Interviewer: The target is an anti-sigma factor antagonist from Mycolicibacterium, and the binder is an antibody Fv.

Target: MVVLTATGVIDSTTAPALYGAAAVAVKKDPEGFVFDFTTVELLTSAGIQVLITTMRMLGPDVGFAVAADGPATSRQLETTGVTEHIGLHPTLERALDAVTGRSAQS

Starting design: VH: EVQLVESGGGLVQPGGSLRLSCAASGFTFSSYWMHWVRQAPGKGLEWVAATILLVDKTTYADSVKGRFTISADTSKNTAYLQMNSLRAEDTAVYYCARELSPISGYFGYWGQGTLVTVSS VL: DIQMTQSPSSLSASVGDRVTITCRASQSVAFFLAWYQQKPGKAPKLLIYSASNLQSGVPSRFSGSRSGTDFTLTISSLQPEDFATYYCQQNLRGYTFGQGTKVEIK

Predicted complex (target, then binder):
Amino acid sequence: MVVLTATGVIDSTTAPALYGAAAVAVKKDPEGFVFDFTTVELLTSAGIQVLITTMRMLGPDVGFAVAADGPATSRQLETTGVTEHIGLHPTLERALDAVTGRSAQS
Amino acid sequence: EVQLVESGGGLVQPGGSLRLSCAASGFTFSSYWMHWVRQAPGKGLEWVAATILLVDKTTYADSVKGRFTISADTSKNTAYLQMNSLRAEDTAVYYCARELSPISGYFGYWGQGTLVTVSS
Amino acid sequence: DIQMTQSPSSLSASVGDRVTITCRASQSVAFFLAWYQQKPGKAPKLLIYSASNLQSGVPSRFSGSRSGTDFTLTISSLQPEDFATYYCQQNLRGYTFGQGTKVEIK
């Protein structure tokens, strides 16, 4: 299980660092993966691209979710429609609960 | 400058095998998703497979799973597509492509293509 | 699986005409949509990425837009060099191309 926590603004200048951290975590072959964006102030399209690229790298057998509950984060994900494909939860605890058991598939 | 050059296409009988190569230059090979995309004569584009060495991940279209294997060699800056159990419907021009940026998913750079013909 | 349906499959237009090509996704693909141009015997070229962003070197007469799951490529004033086949492609979940739209010059 991996939890990747970000804070502040995720835009084109900060997204590369988030991607780098995600790639390191993906290489560990985690059973599940959660982005914790509960303290992110602004999520832009660059940040959403990192989410989708990370999901692609993990593959369909690894549980994947995002924790966010704010107008500049969860609303951005909802209005773009990416929530049809990724789990969005208001708290880290709920995101972890949703991913638990999905990563146990062998 | 970014360059992609495919090779290894040719005529092969059904059930046969062929290995395609995509020689790459002008960028850090391991950091990008590398793709194979094919186009049957007179038809549209079909994505086939992708690999990214940074995290050792591969993915395949359902139509080729179990028959095709994508790989890469960073010492040669070359991606490969091993095609086994070939069928007539695999006849196509095969392009290799690189994404526009490491996290984009848009095919910004394409090779010239190599023709694979599967026929008796 | 996300299906991409292009329309029309072909069209004929005169130099100077406004041309509109549409692409409909079977599920939300957010902004993860590209447009490619392909001329006979050549590899495709990227025109538009992220639904509406022009790739470097692409003339400003090309534009892309999104309304929900509907995407539009517009050529504001068709030129002789624009006769080609155009493909949309989603990359949110997998990599799916539309069937293509052939644009012929009258």

How does the antibody sit?

Designer: It lies across a mostly helical surface. Numbering is sequential along each chain; I call antibody residues heavy or light, and all others are the target's. Heavy Trp33 and Val55 meet Met57, heavy Ile103 touches Tyr19, and heavy Asp56 and Lys57 form salt bridges with Lys27 and Asp29. The light chain covers Ile48, Ile52 and the stretch from Thr80 to His85. All structures and binding effects here are computed, and none is experimentally tested.

Interviewer: What does light Ala30Tyr/Phe32Gln do?

Designer: It is predicted to weaken binding. The tyrosine reaches Ile48, Ile52 and Val82, but the glutamine leaves Ile48 and hydrogen-bonds to Gln49, while light Arg66 loses its bond to the Thr80 backbone. The new contacts apparently fail to compensate.

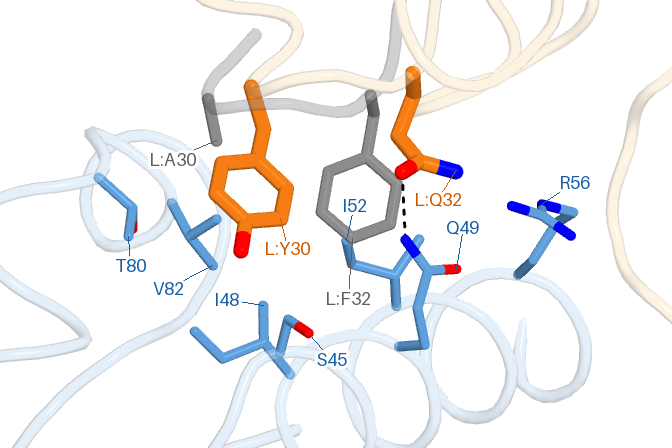
Light Ala30Tyr/Phe32Gln near Ile48, Gln49 and Ile52, with old side chains gray, new ones orange and target residues blue. Each close-up shows one of several predicted models, with close polar atoms joined by dashes; the text follows the consensus of the predictions, so the two can differ.

Interviewer: And heavy Gly108Ala with light Ser28Val?

Designer: That is a predicted gain, and becomes the running best. The valine gives up serine's hydrogen bonds to the Thr80 and Gly81 backbone, but still rests against Gly81 and Glu84. Heavy 108 has no lasting target contact either way, so the contacts don't explain the improvement.

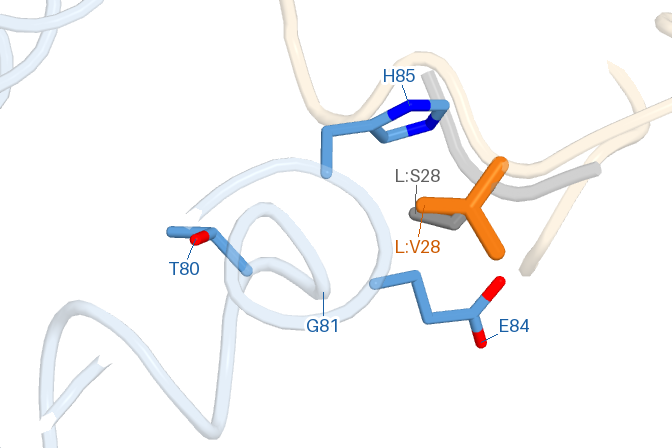
Light Ser28Val beside Thr80, Gly81, Glu84 and His85.

Interviewer: What about heavy Val55His with light Arg93Val?

Designer: The predicted loss is large. The histidine adds Tyr19 to valine's contacts with Ala23 and Met57, and light Val93 leans on His85, but heavy Pro102 loses its backbone hydrogen bond to Tyr19. A bulkier, polar ring may disturb that corner.

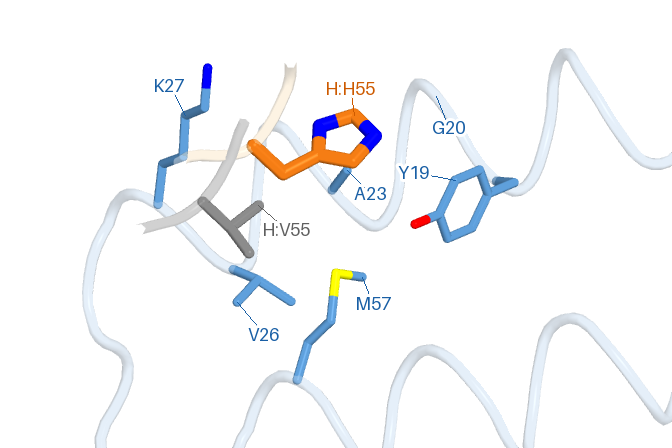
Heavy Val55His near Tyr19, Ala23 and Met57.

Interviewer: How does heavy Ser104Arg with light Val28Leu/Leu92Phe fare?

Designer: It is predicted to bind much more weakly. The arginine reaches Gln49, light Leu28 loses Gly81, and the phenylalanine extends beyond His85 to Ile52 and Val82. All three side chains grow, so crowding is plausible.

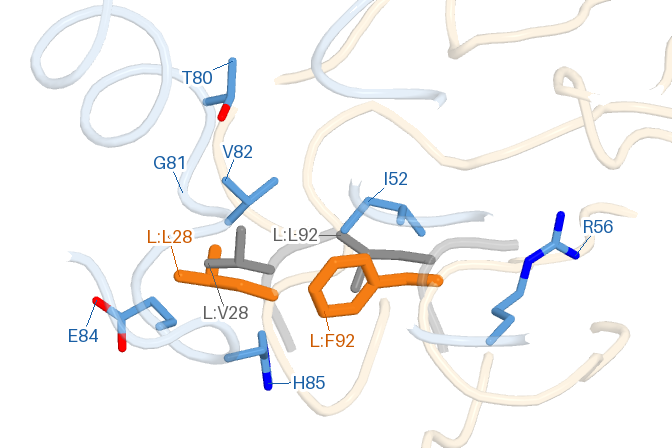
Light Val28Leu/Leu92Phe near Ile52, Val82, Glu84 and His85.

Interviewer: Next comes heavy Ile103Phe with light Leu92Ile/Tyr95Phe.

Designer: This is predicted to strengthen binding, and all three carry forward. Heavy Phe103 keeps the Tyr19 contact and the backbone hydrogen bond to Thr53, and spreads over Ala15, Pro16, Gln49, Val50 and Thr53. Light Ile92 adds Ile52, and light Phe95 lies against Arg56 instead of hydrogen-bonding to it. Filling a largely nonpolar hollow with a ring probably helps, though no replacement is tested alone.

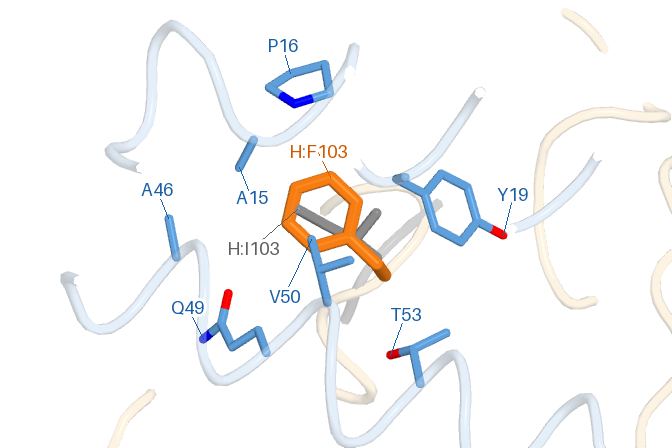
Heavy Ile103Phe among Ala15, Pro16, Tyr19, Val50 and Thr53.

Interviewer: What happens with heavy Leu54Ala and light Ile92Phe/Phe95Gly?

Designer: They are computed to be strongly unfavorable. The original residues touch Ala23, Ile52, His85 and Arg56, but the variant cannot be placed reliably. Trimming two supporting side chains while enlarging another may spoil the fit.

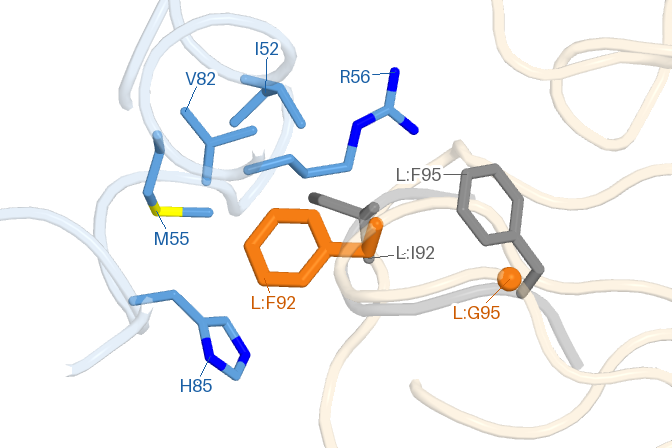
Light Ile92Phe/Phe95Gly with Ile52, Arg56 and His85.

Interviewer: And heavy Tyr106Phe with light Phe32Trp?

Designer: Binding is predicted to weaken. Heavy 106 loses a faint touch on Gln49. The tryptophan keeps phenylalanine's partners and adds Val82, but light Phe31 comes away from Ser45 and Ile48, perhaps displaced by its larger neighbor.

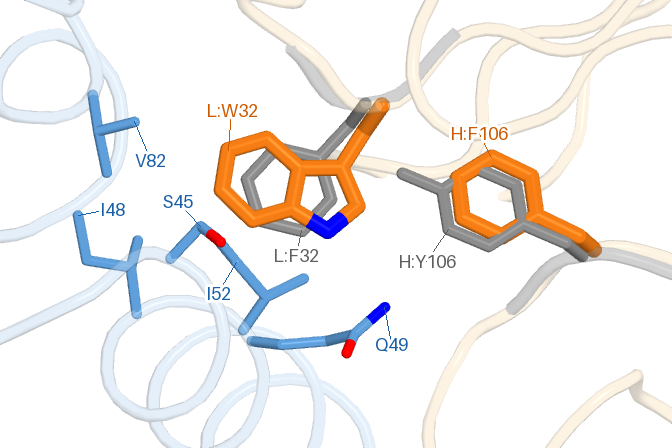
Light Phe32Trp and heavy Tyr106Phe near Ile48, Gln49 and Ile52.

Interviewer: What if a round restores two starting residues, with light Val28Ser/Ile92Leu?

Designer: That is predicted to be deleterious. The serine regains a hydrogen bond to the Thr80 backbone, the leucine touches Ile52 and His85 as isoleucine does, and light Phe31 loses Gln49. These small shifts give no clear explanation.

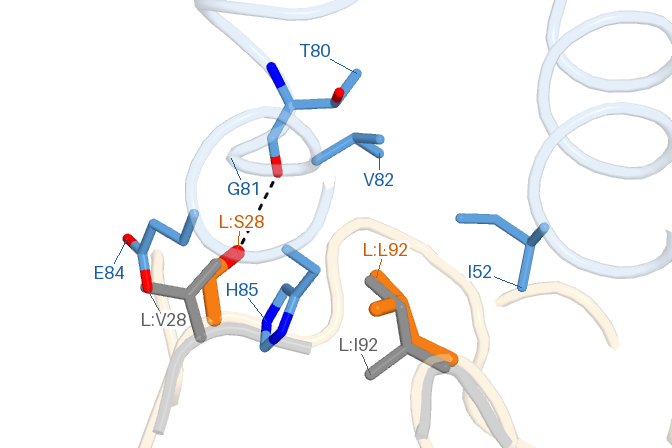
Light Val28Ser/Ile92Leu near Ile52, Thr80 and His85.

Interviewer: How about heavy Trp33Tyr/Val55Ala?

Designer: The pair gives a predicted loss. The tyrosine meets Thr53 instead of Arg56 and Met57, and the alanine only grazes Ala23, Val26 and Met57, where valine sits firmly. Both likely leave the nonpolar patch around Met57 less covered.

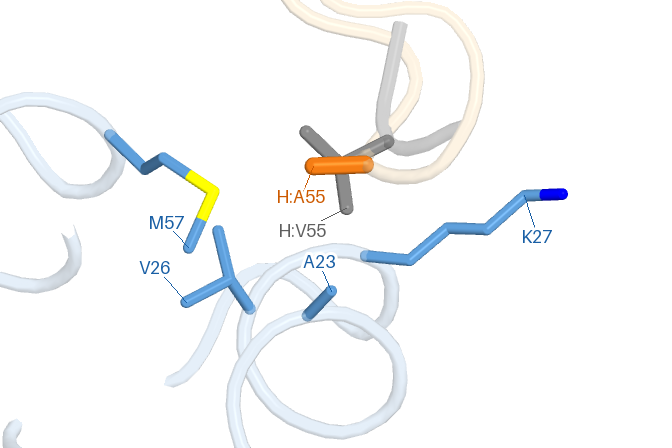
Heavy Val55Ala facing Ala23, Val26, Lys27 and Met57.

Interviewer: Then heavy Leu54Ile/Phe103Val with light Phe32Glu?

Designer: That variant is predicted to bind more weakly. Heavy Ile54 leaves Ala23, and heavy Val103 retains Tyr19 and Val50 but no longer reaches Ala15 or Pro16. The glutamate hydrogen-bonds to Gln49 while losing Ile48. Reduced nonpolar coverage is a likely cause.

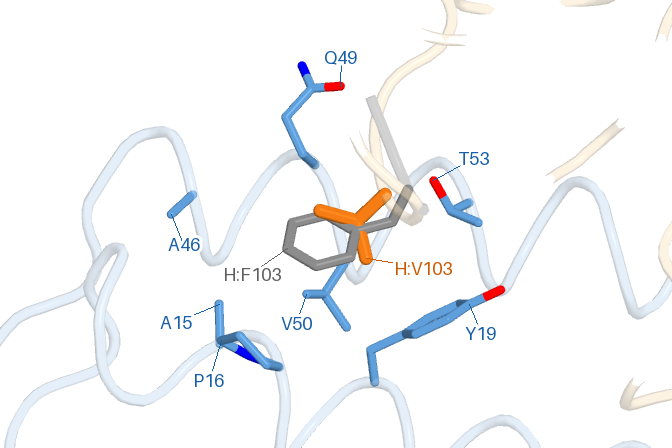
Heavy Phe103Val among Pro16, Tyr19, Val50 and Thr53.

Interviewer: What does heavy Asp56Asn/Lys57Arg/Phe103Arg bring?

Designer: It is computed to be unfavorable. Heavy 56 loses a marginal contact with Lys27, while heavy Arg57 keeps the Asp29 salt bridge and adds bonds to the Val26 and Met57 backbone. Heavy Arg103 abandons Ala15, Pro16 and Val50, suggesting that a charged side chain suits this hollow poorly.

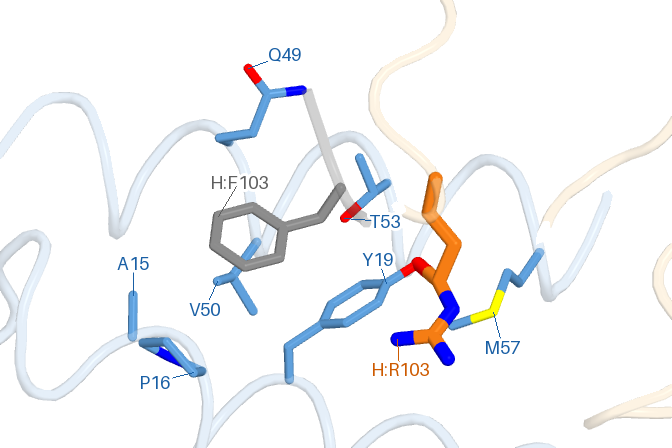
Heavy Phe103Arg near Ala15, Pro16, Tyr19 and Thr53.

Interviewer: And heavy Lys57Trp with light Phe32Leu?

Designer: They are predicted to be neutral, so the running best stays. The tryptophan trades the Asp29 salt bridge for contact with Val26, Lys27 and Met57, and the leucine keeps only Ile52. The salt bridge seems replaceable, although opposing effects could be canceling.

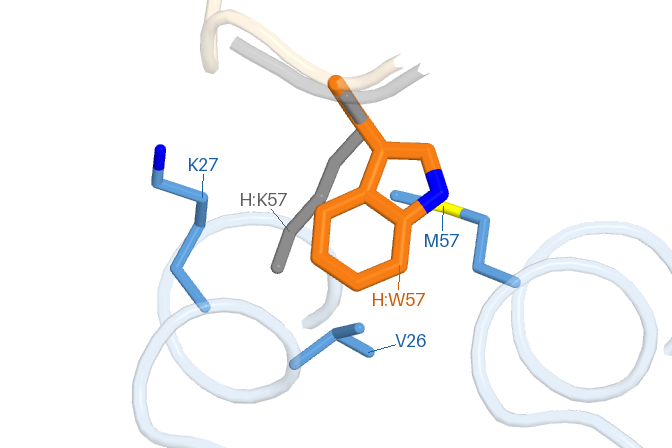
Heavy Lys57Trp near Val26, Lys27 and Met57, with the old binder laid onto the new pose.

Interviewer: What about light Val28Ser/Arg93Gln?

Designer: Predicted binding is essentially unchanged. The serine hydrogen-bonds to the Gly81 backbone, and the glutamine merely brushes His85, like the arginine. Serine thus looks tolerable at light 28, hinting that the earlier loss with light Val28Ser/Ile92Leu owes more to the leucine.

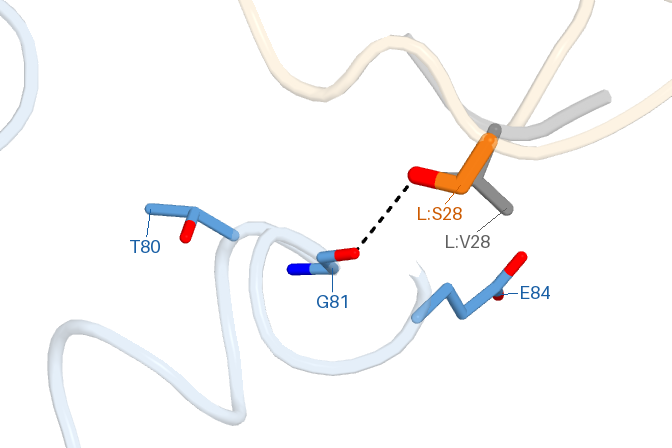
Light Val28Ser beside Thr80, Gly81 and Glu84.

Interviewer: Suppose heavy Trp33Tyr joins light Val28Ser/Ile92Leu?

Designer: The result is a large predicted loss. The tyrosine scarcely reaches Arg56 and Met57, light Leu92 misses Ile52, and heavy Phe103 loses Ala15 and Gln49, though light Ser28 stays beside Gly81 and Glu84. The light pair alone costs less, which points to tryptophan's value at heavy 33.

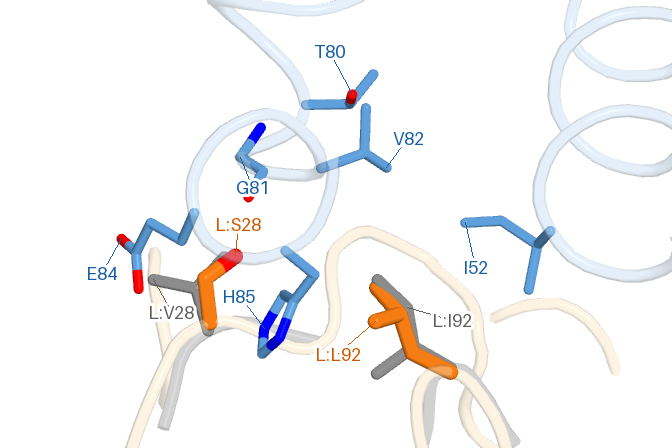
Light Val28Ser/Ile92Leu near Ile52, Gly81, Glu84 and His85.

Interviewer: How does heavy Val55Gly/Phe103Leu with light Ile92Arg come out?

Designer: It is predicted to weaken binding sharply. No trustworthy pose emerges, so the new contacts are unknown. The replacements remove a side chain beside Met57, shrink the one beside Tyr19 and put charge near Ile52, and any of these could contribute.

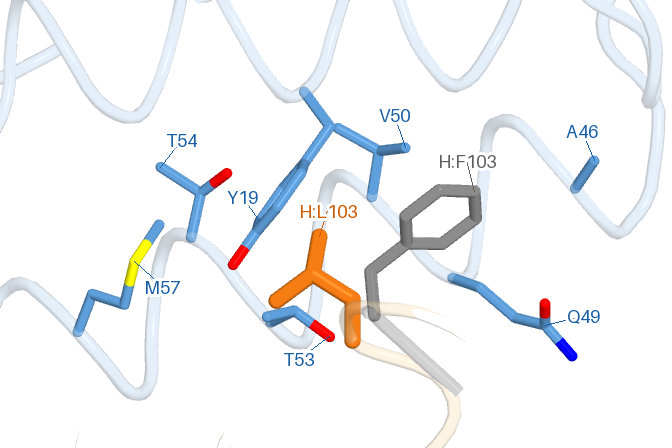
Heavy Phe103Leu near Tyr19, Val50 and Thr53, with the variant laid onto the earlier design's pose.

Interviewer: And heavy Tyr106Asn with light Phe32Ile?

Designer: This is predicted to be beneficial and becomes the running best. The asparagine drops tyrosine's faint contact with Gln49, and the isoleucine keeps Ile52 while releasing Ile48 and Gln49. Lost contacts don't explain a gain, and neither replacement can be credited separately.

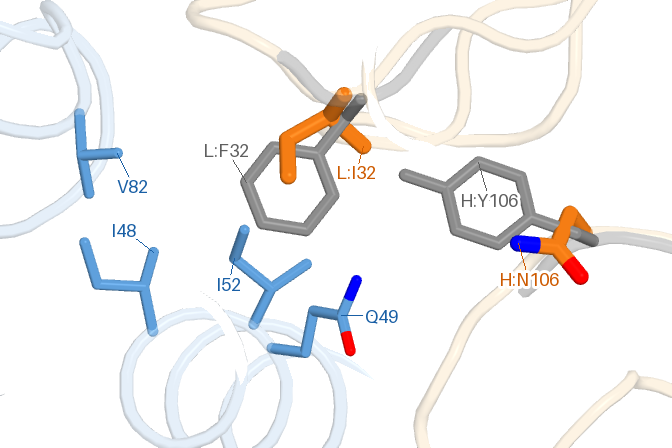
Light Phe32Ile and heavy Tyr106Asn near Ile48, Gln49 and Ile52.

Interviewer: Which design is best overall?

Designer: That last one, carrying heavy Ile103Phe/Tyr106Asn/Gly108Ala and light Ser28Val/Phe32Ile/Leu92Ile/Tyr95Phe. It is predicted to bind much more tightly than the start, with a confidently modeled interface.

Final design: VH: EVQLVESGGGLVQPGGSLRLSCAASGFTFSSYWMHWVRQAPGKGLEWVAATILLVDKTTYADSVKGRFTISADTSKNTAYLQMNSLRAEDTAVYYCARELSPFSGNFAYWGQGTLVTVSS VL: DIQMTQSPSSLSASVGDRVTITCRASQVVAFILAWYQQKPGKAPKLLIYSASNLQSGVPSRFSGSRSGTDFTLTISSLQPEDFATYYCQQNIRGFTFGQGTKVEIK

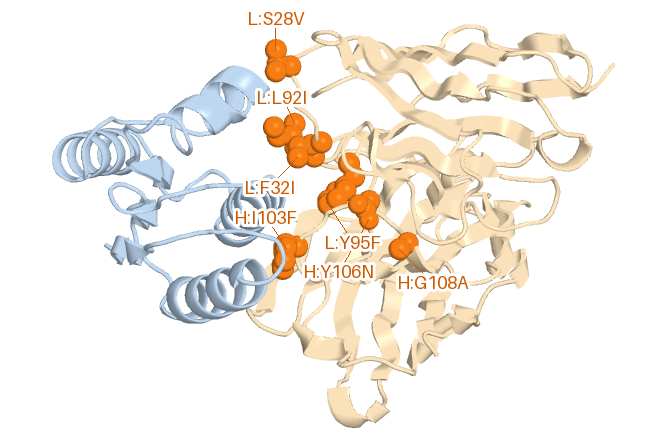
The whole final complex, with the target pale blue, the binder pale orange and side chains that differ from the start as orange spheres.

Interviewer: So what does this target want from a binder?

Designer: The predictions favor well-fitted nonpolar side chains: phenylalanine at heavy 103 between Tyr19 and Val50, tryptophan at heavy 33 over Arg56 and Met57, and leucine and valine at heavy 54 and 55 by Ala23. On the light chain, they favor isoleucines at 32 and 92 against Ile52 and phenylalanine at 95 against Arg56. Light 28 and heavy 57 seem more permissive.

They disfavor designs that shrink or charge heavy 103, shrink heavy 33 or 55, or put histidine at heavy 55. The same goes for phenylalanine or arginine at light 92, and tryptophan or polar residues at light 32. Because replacements come in groups, these preferences are inferences, and extra contacts alone do not ensure a predicted gain.